Biochemist: The target is an acyl carrier protein from Actinomycetota.

Target sequence: MADQFAPHRYVSSALAFVAPGVDPDDLDTDLGLTTGDLQYLAASISLASGIEISDRDALGLRTVRAIEEYLARHHR

Starting binder: MSEMERELERNREIHKRLAKDPDFREFVEKIVEGRDKTAEEIIQEHRDELREKRKKAAERLGLDLTEEQLNLFYSIAFFRVMREIKASQ

Structure prediction before any mutation:
Amino acid sequence: MADQFAPHRYVSSALAFVAPGVDPDDLDTDLGLTTGDLQYLAASISLASGIEISDRDALGLRTVRAIEEYLARHHR
Amino acid sequence: MSEMERELERNREIHKRLAKDPDFREFVEKIVEGRDKTAEEIIQEHRDELREKRKKAAERLGLDLTEEQLNLFYSIAFFRVMREIKASQ
């Protein structure tokens, strides 16, 4: 069922936990995450989306836009 | 190898060991079974019991984690176990 592909929702939910002061609608500002928070974010989003985000790929995902584009690219 | 890459590897080893703890895994399987909730919603509902389970797992494994590290690495371990459960279906 593809009725639940909601990349912005996946990202917003995970960000509410690790970076509650960040506006998830601000697509282009660097999130400023520590290494551990980035690993949490990647693991949380991977679970919710079913799309694996490797730790190495996560290093390059520094904005909401980058994450959402990654998910769209790997959704297929 | 960059400092960030080394930190990622260290963190990965920690939450992999936590995710393999049988008592923790059994508990996660029970609270996830048949639920249509997000991981964060499940964690919120079971916050106190998860806190005890991750504390005991850290003690069993001899991991000396700060409270902040404990919360973070066990959340990651929970997500990995939950993903494995979903993938096994």

Structural biologist: Every structure and effect on binding here is computed from a prediction of the interface, not measured.

Biochemist: Binder F79, in helix 4, rests against target Y40, A43, S44 and L47. Does F79Q reduce the predicted hold?

Structural biologist: Yes, it is reduced, and no reliable pose emerges. Polar glutamine probably suits this largely hydrophobic patch poorly.

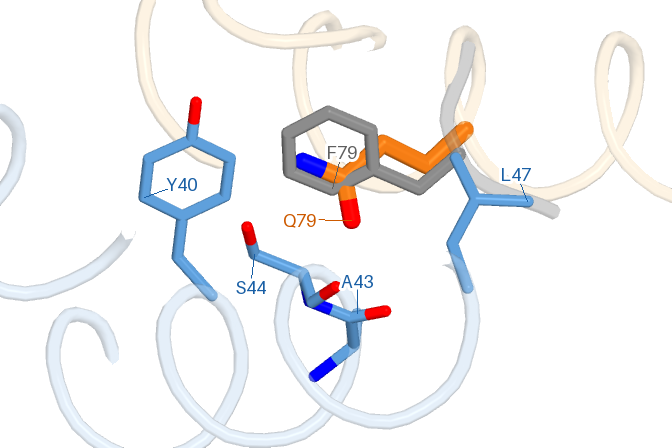
F79Q beside target Y40, A43, S44 and L47, with the old side chain gray, the new orange and target residues blue. Throughout, dashed lines are the polar contacts of just the one model drawn; the text goes by what most predictions agree on, which may be fewer bonds.

Biochemist: I43M/F79L changes that phenylalanine along with binder I43, which has no steady target contact. Is this mutant less effective?

Structural biologist: No, it is predicted to be far more effective, and becomes the parent sequence. L79 keeps target Y40, A43 and S44 but gives up L47, while M43 grazes target F17 and Y40. Binder H15 and S75 gain contacts, and L8 loses some. The helices may settle better, though neither edit can be credited alone.

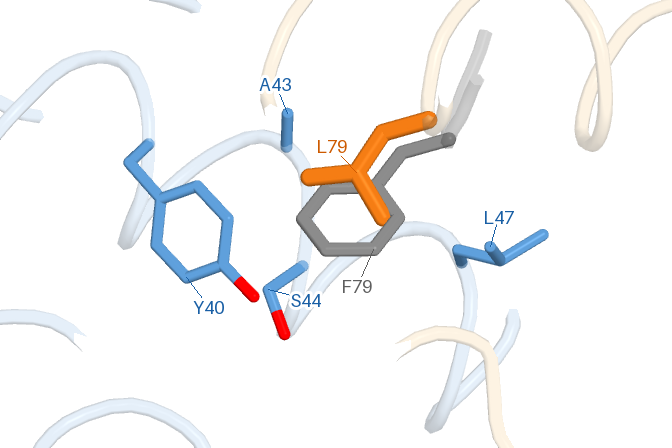
F79L beside target Y40, A43, S44 and L47.

Biochemist: Binder E7 lies against target T35 and hydrogen-bonds to it. How does binding shift with E7D?

Structural biologist: Predicted binding stays about level, so the parent sequence stands. Aspartate still touches T35 without the hydrogen bond, suggesting that bond is dispensable.

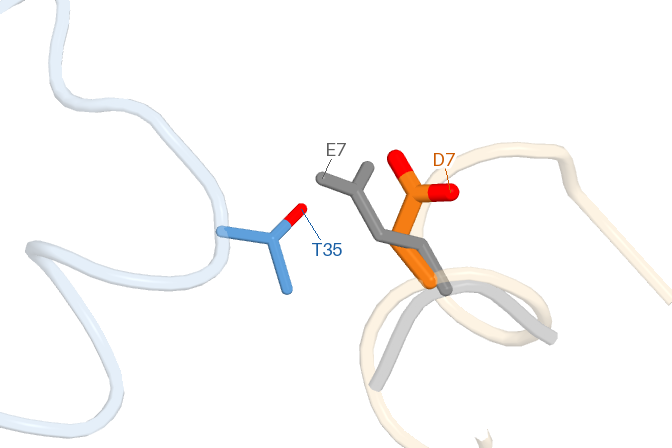
E7D beside target T35.

Biochemist: Binder E5 forms a salt bridge with target R56, while binder E40 touches target F17 and hydrogen-bonds to Y40 and S44. Does E5Y/E40D loosen the hold?

Structural biologist: Yes, the modelled hold is much weaker. Y5 leans on R56 without pairing charges, and D40, probably too short, has no steady contact. Either loss could be responsible.

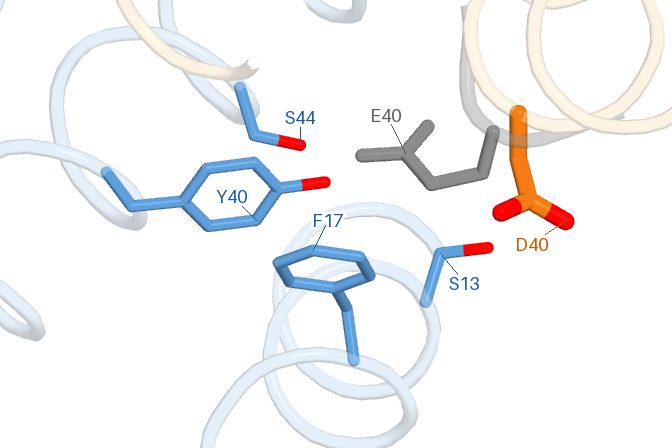
E40D near target S13, F17, Y40 and S44.

Biochemist: Binder N11 hydrogen-bonds to target Q39. Does N11S make the binder less effective?

Structural biologist: Yes, less effective in the prediction. Serine keeps the bond, but binder E5 loses target R56 and binder H15 loses Q39, although binder L8 gains contacts. The shorter side chain may shift helix 1.

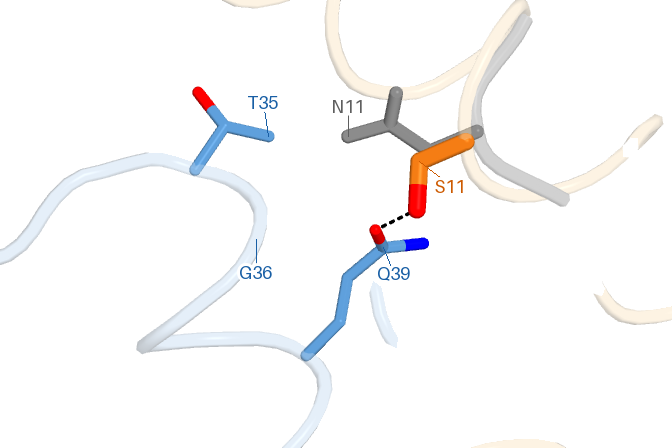
N11S near target T35, G36 and Q39.

Biochemist: E7R reverses the charge of the glutamate against target T35. Which way does binding move?

Structural biologist: Sharply downward by prediction, with no dependable pose. Since aspartate is tolerated, arginine's bulk or positive charge is the likely problem.

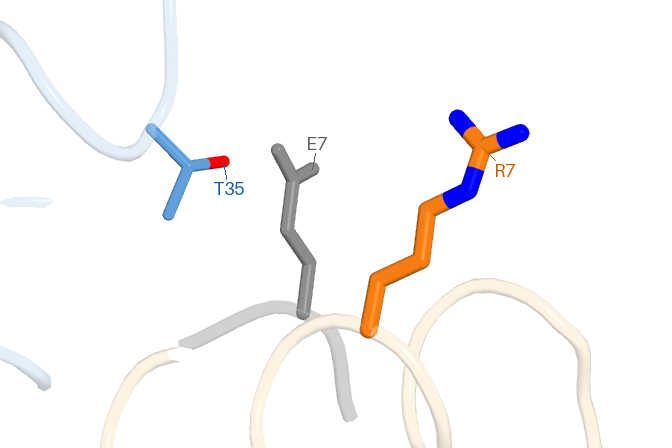
E7R overlaid on the parent sequence's pose, beside target T35.

Biochemist: Binder M1 has no steady target contact, and binder A39 just brushes target L47. Does M1K/A39P weaken the hold?

Structural biologist: Yes, the computed hold weakens. K1 makes no steady contact either, while P39 sits more fully against L47, so the contacts don't explain the loss. Proline might disturb helix 3.

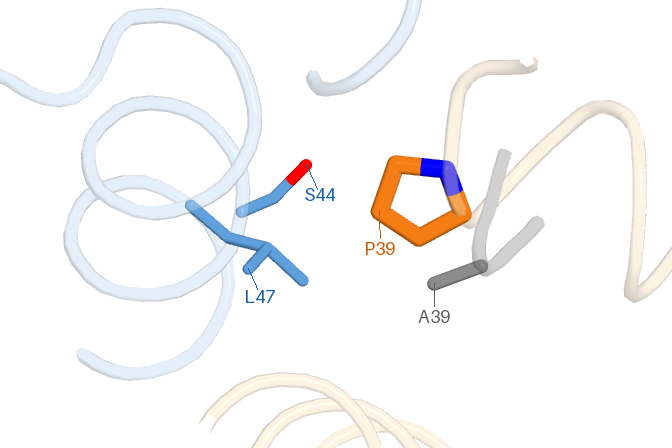
A39P near target S44 and L47.

Biochemist: E5I/L79E replaces the glutamate paired with target R56 and the leucine on target Y40, A43 and S44. Is it less effective?

Structural biologist: Yes, it is expected to be far less effective, and finds no convincing pose. Isoleucine cannot form the salt bridge, and glutamate would put charge into a greasy patch. Both could contribute.

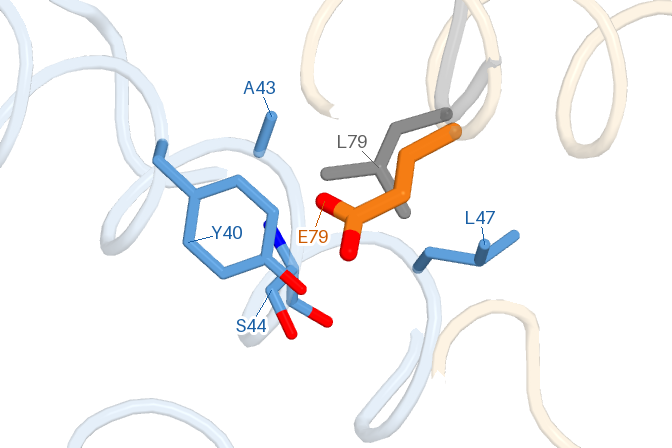
L79E overlaid on the parent sequence's pose, near target Y40, A43, S44 and L47.

Biochemist: Binder L8 touches target D55, R56 and L59, with a backbone hydrogen bond to Q39. How does binding respond to L8F?

Structural biologist: Predicted binding falls. The ring adds contacts with target T35, L38 and Q39 and loses R56. It touches more residues, but perhaps fits less comfortably than leucine.

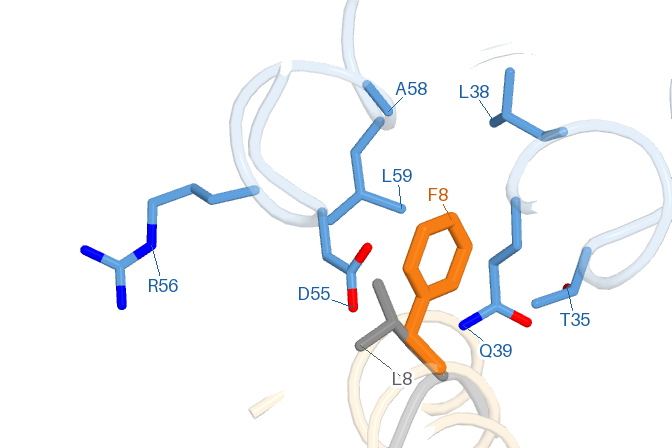
L8F among target T35, L38, Q39, D55, R56 and L59.

Biochemist: Does E40H reduce the hold, given that the glutamate touches target F17 and bonds to Y40 and S44?

Structural biologist: Yes, the predicted hold is reduced. Histidine keeps F17 and the Y40 bond but loses S44, and several contacts elsewhere rearrange. Glutamate's carboxylate seems better at accepting bonds from both hydroxyls.

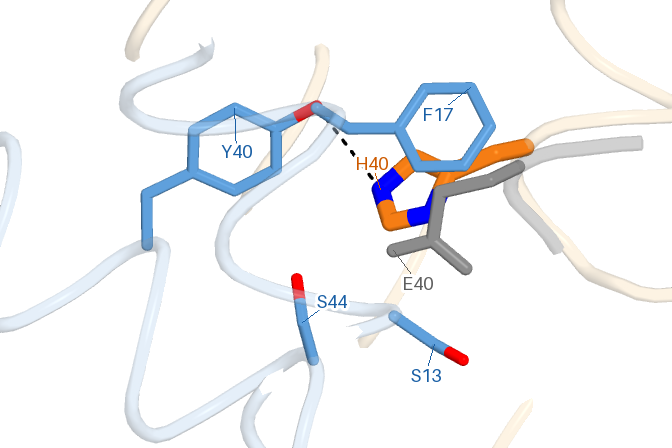
E40H near target S13, F17, Y40 and S44.

Biochemist: L8R swaps the leucine against target D55, R56 and L59 for arginine. Does effectiveness drop?

Structural biologist: Yes, steeply in the model, which offers no trustworthy pose. Although D55 is acidic, arginine would also sit near positive R56 and hydrophobic L59. A moderately sized nonpolar residue apparently fits better.

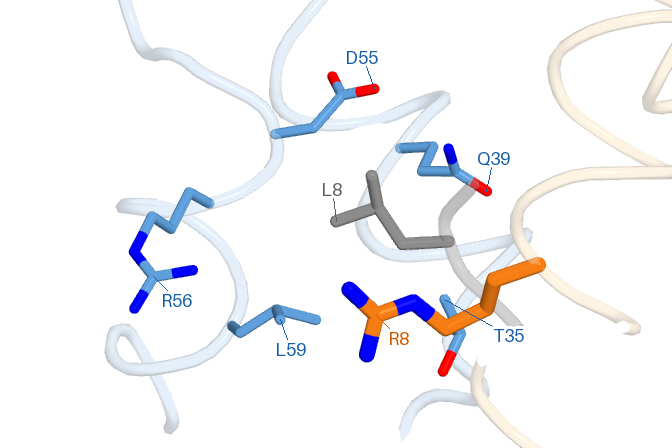
L8R overlaid on the parent sequence's pose, near target Q39, D55, R56 and L59.

Biochemist: Neither binder K20, in helix 1, nor F24, in helix 2, steadily touches the target. Does binding shift with K20E/F24I?

Structural biologist: It shifts upward in the prediction, and both edits join the parent sequence. Neither new residue makes steady contact, so the interface offers no explanation. An effect on the binder's own fold is possible.

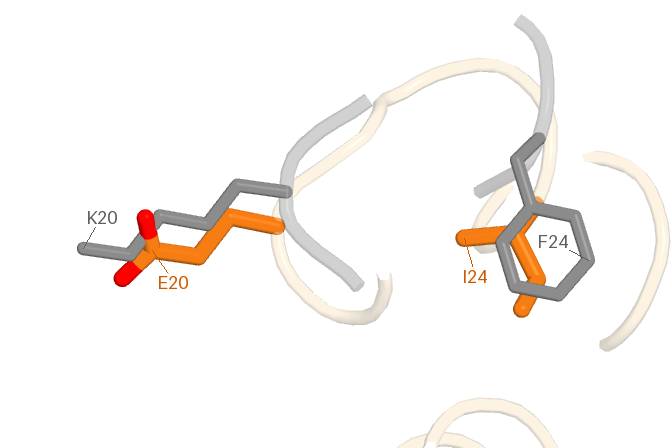
K20E/F24I, with no target residue close enough to draw.

Biochemist: Binder R12 pairs with target D55 but lies near the like-charged R56, and binder L79 covers target Y40, A43 and S44. Does R12M/L79I lessen the hold?

Structural biologist: Yes, the modelled hold lessens. M12 touches D55 without a salt bridge, though binder R80 forms one, and I79 adds target L47. Losing the charge at 12 or placing a beta-branched residue in helix 4 could be the cost.

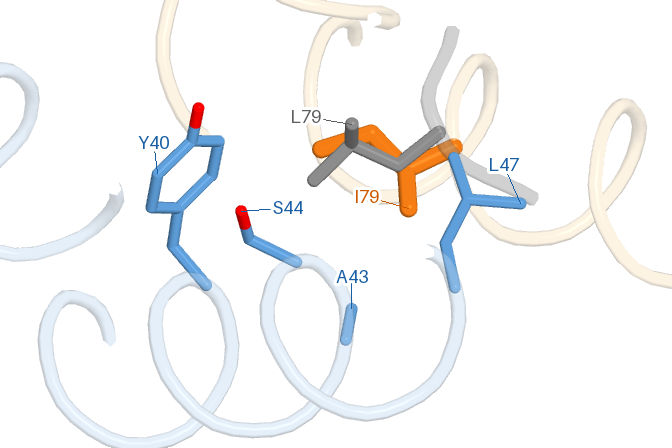
L79I beside target Y40, A43, S44 and L47.

Biochemist: Binder M4 rests on target L59, and binder N11 bonds to target Q39. Is M4G/N11L less effective?

Structural biologist: Yes, much less so by prediction, with the pose left uncertain. Glycine removes the packing side chain and may loosen the helix, while leucine's side chain cannot hydrogen-bond. Their effects can't be separated.

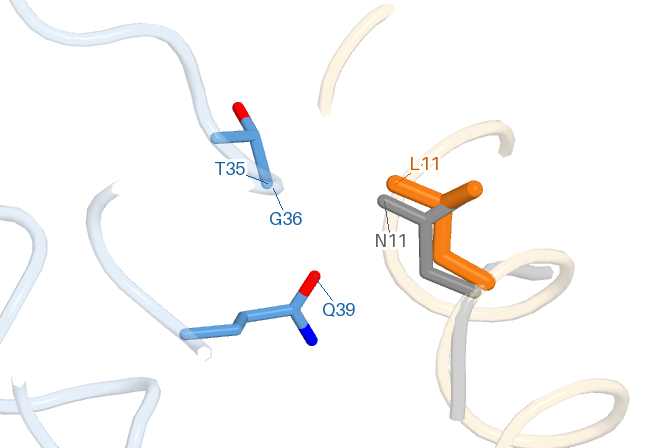
N11L overlaid on the parent sequence's pose, near target T35, G36 and Q39.

Biochemist: L79N/K86Y changes the leucine on target Y40, A43 and S44 and a lysine on target L47. Where does binding go?

Structural biologist: Predicted binding goes far down, and no clear pose forms. Asparagine plausibly repeats the polar mismatch of glutamine at 79, although Y86 may share the blame.

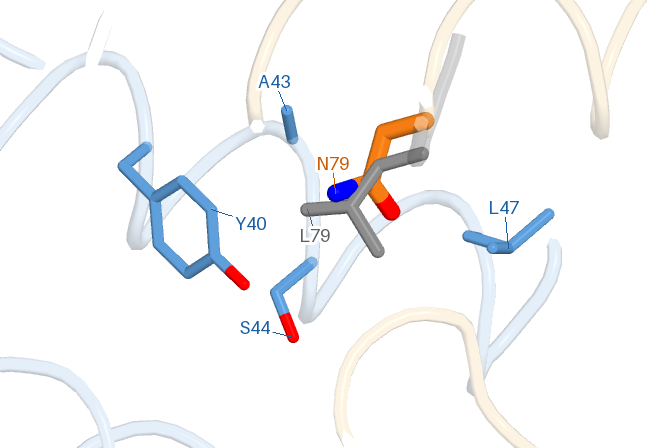
L79N near target Y40, A43, S44 and L47.

Biochemist: Binder L72 contacts target G36 and Y40, and binder S75 contacts target F17 and Y40. Does L72G/S75P reduce the hold?

Structural biologist: Yes, the computed hold drops greatly, without a reliable pose. Glycine strips away packing and proline tends to break helices, so together they probably disrupt helix 4 where it meets Y40.

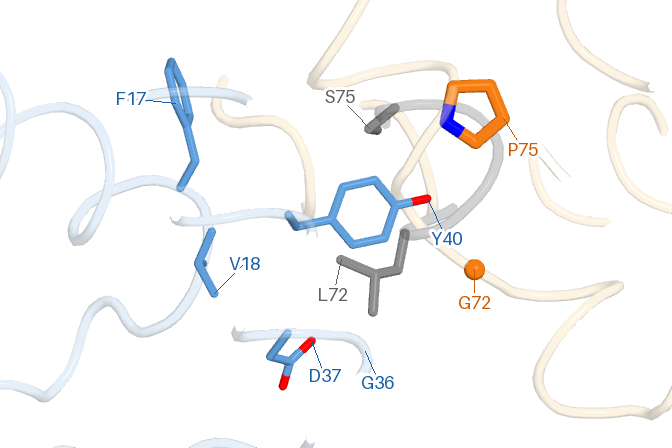
L72G/S75P overlaid on the parent sequence's pose, near target F17, V18, G36, D37 and Y40.

Biochemist: Binder H15 lies against target Q39. Does H15I make the binder less effective?

Structural biologist: No, it is predicted to be more effective, and the edit enters the parent sequence. Isoleucine only skims Q39, but salt bridges appear from binder E9 to target R56 and binder R80 to target D55. The benefit may be indirect, through how the helices sit.

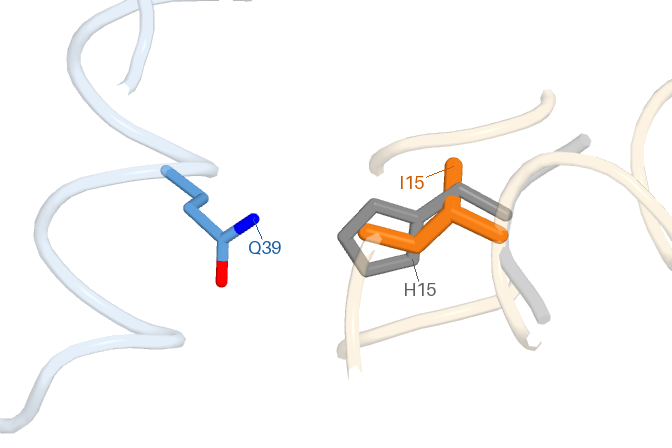
H15I beside target Q39.

Biochemist: Binder E40 packs against target F17 and Y40 and bonds to Y40 and S44. How does binding shift with E40K?

Structural biologist: Strongly downward in the prediction. Lysine keeps only the F17 contact. It cannot accept hydrogen bonds as glutamate does, which probably explains the loss.

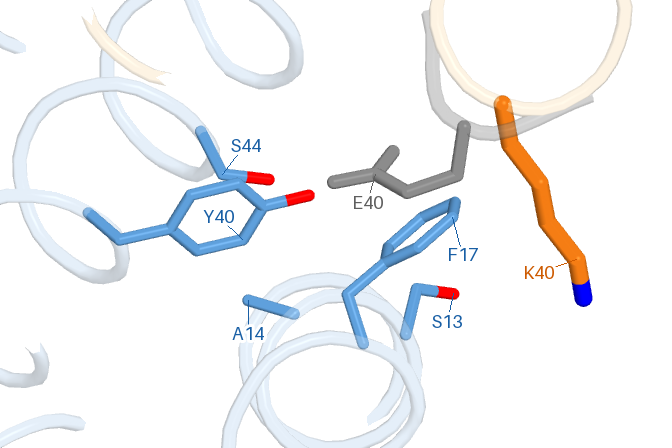
E40K near target S13, A14, F17, Y40 and S44.

Biochemist: Which design comes out best overall?

Structural biologist: The one carrying H15I/K20E/F24I/I43M/F79L, which has a confidently modelled interface and is predicted to bind far better than the start.

Its sequence is: MSEMERELERNREIIKRLAEDPDIREFVEKIVEGRDKTAEEIMQEHRDELREKRKKAAERLGLDLTEEQLNLFYSIAFLRVMREIKASQ

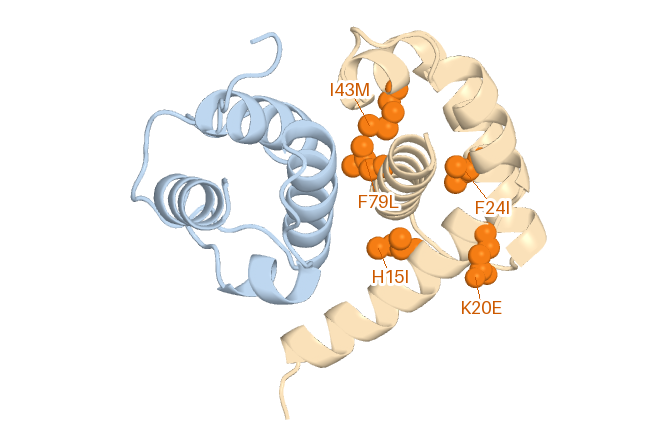
The final complex, with the target pale blue, the binder pale orange and side chains that differ from the start as orange spheres.

Biochemist: What does this target want from a binder?

Structural biologist: The predictions favor hydrophobic cover around target Y40 from binder M43, L72, I76 and L79, with S75 alongside and M82 on target L47. Binder 40 does best as glutamate, reaching the hydroxyls of target Y40 and S44.

On helix 1, they favor leucine at 8, which joins M4 against target L59, asparagine at 11 for target Q39, and either acidic residue at 7 beside target T35. Complementary charges complete the modelled interface: binder E5 and E9 face target R56, and binder R12 and R80 face target D55. Isoleucine at 15 seems to help while making little contact itself.

They argue against polar or charged residues at binder 79, positive charge at 7, 8 or 40, an aromatic ring at 8, and probably glycine or proline within the contacting helices. Extra contacts alone do not ensure better predicted binding.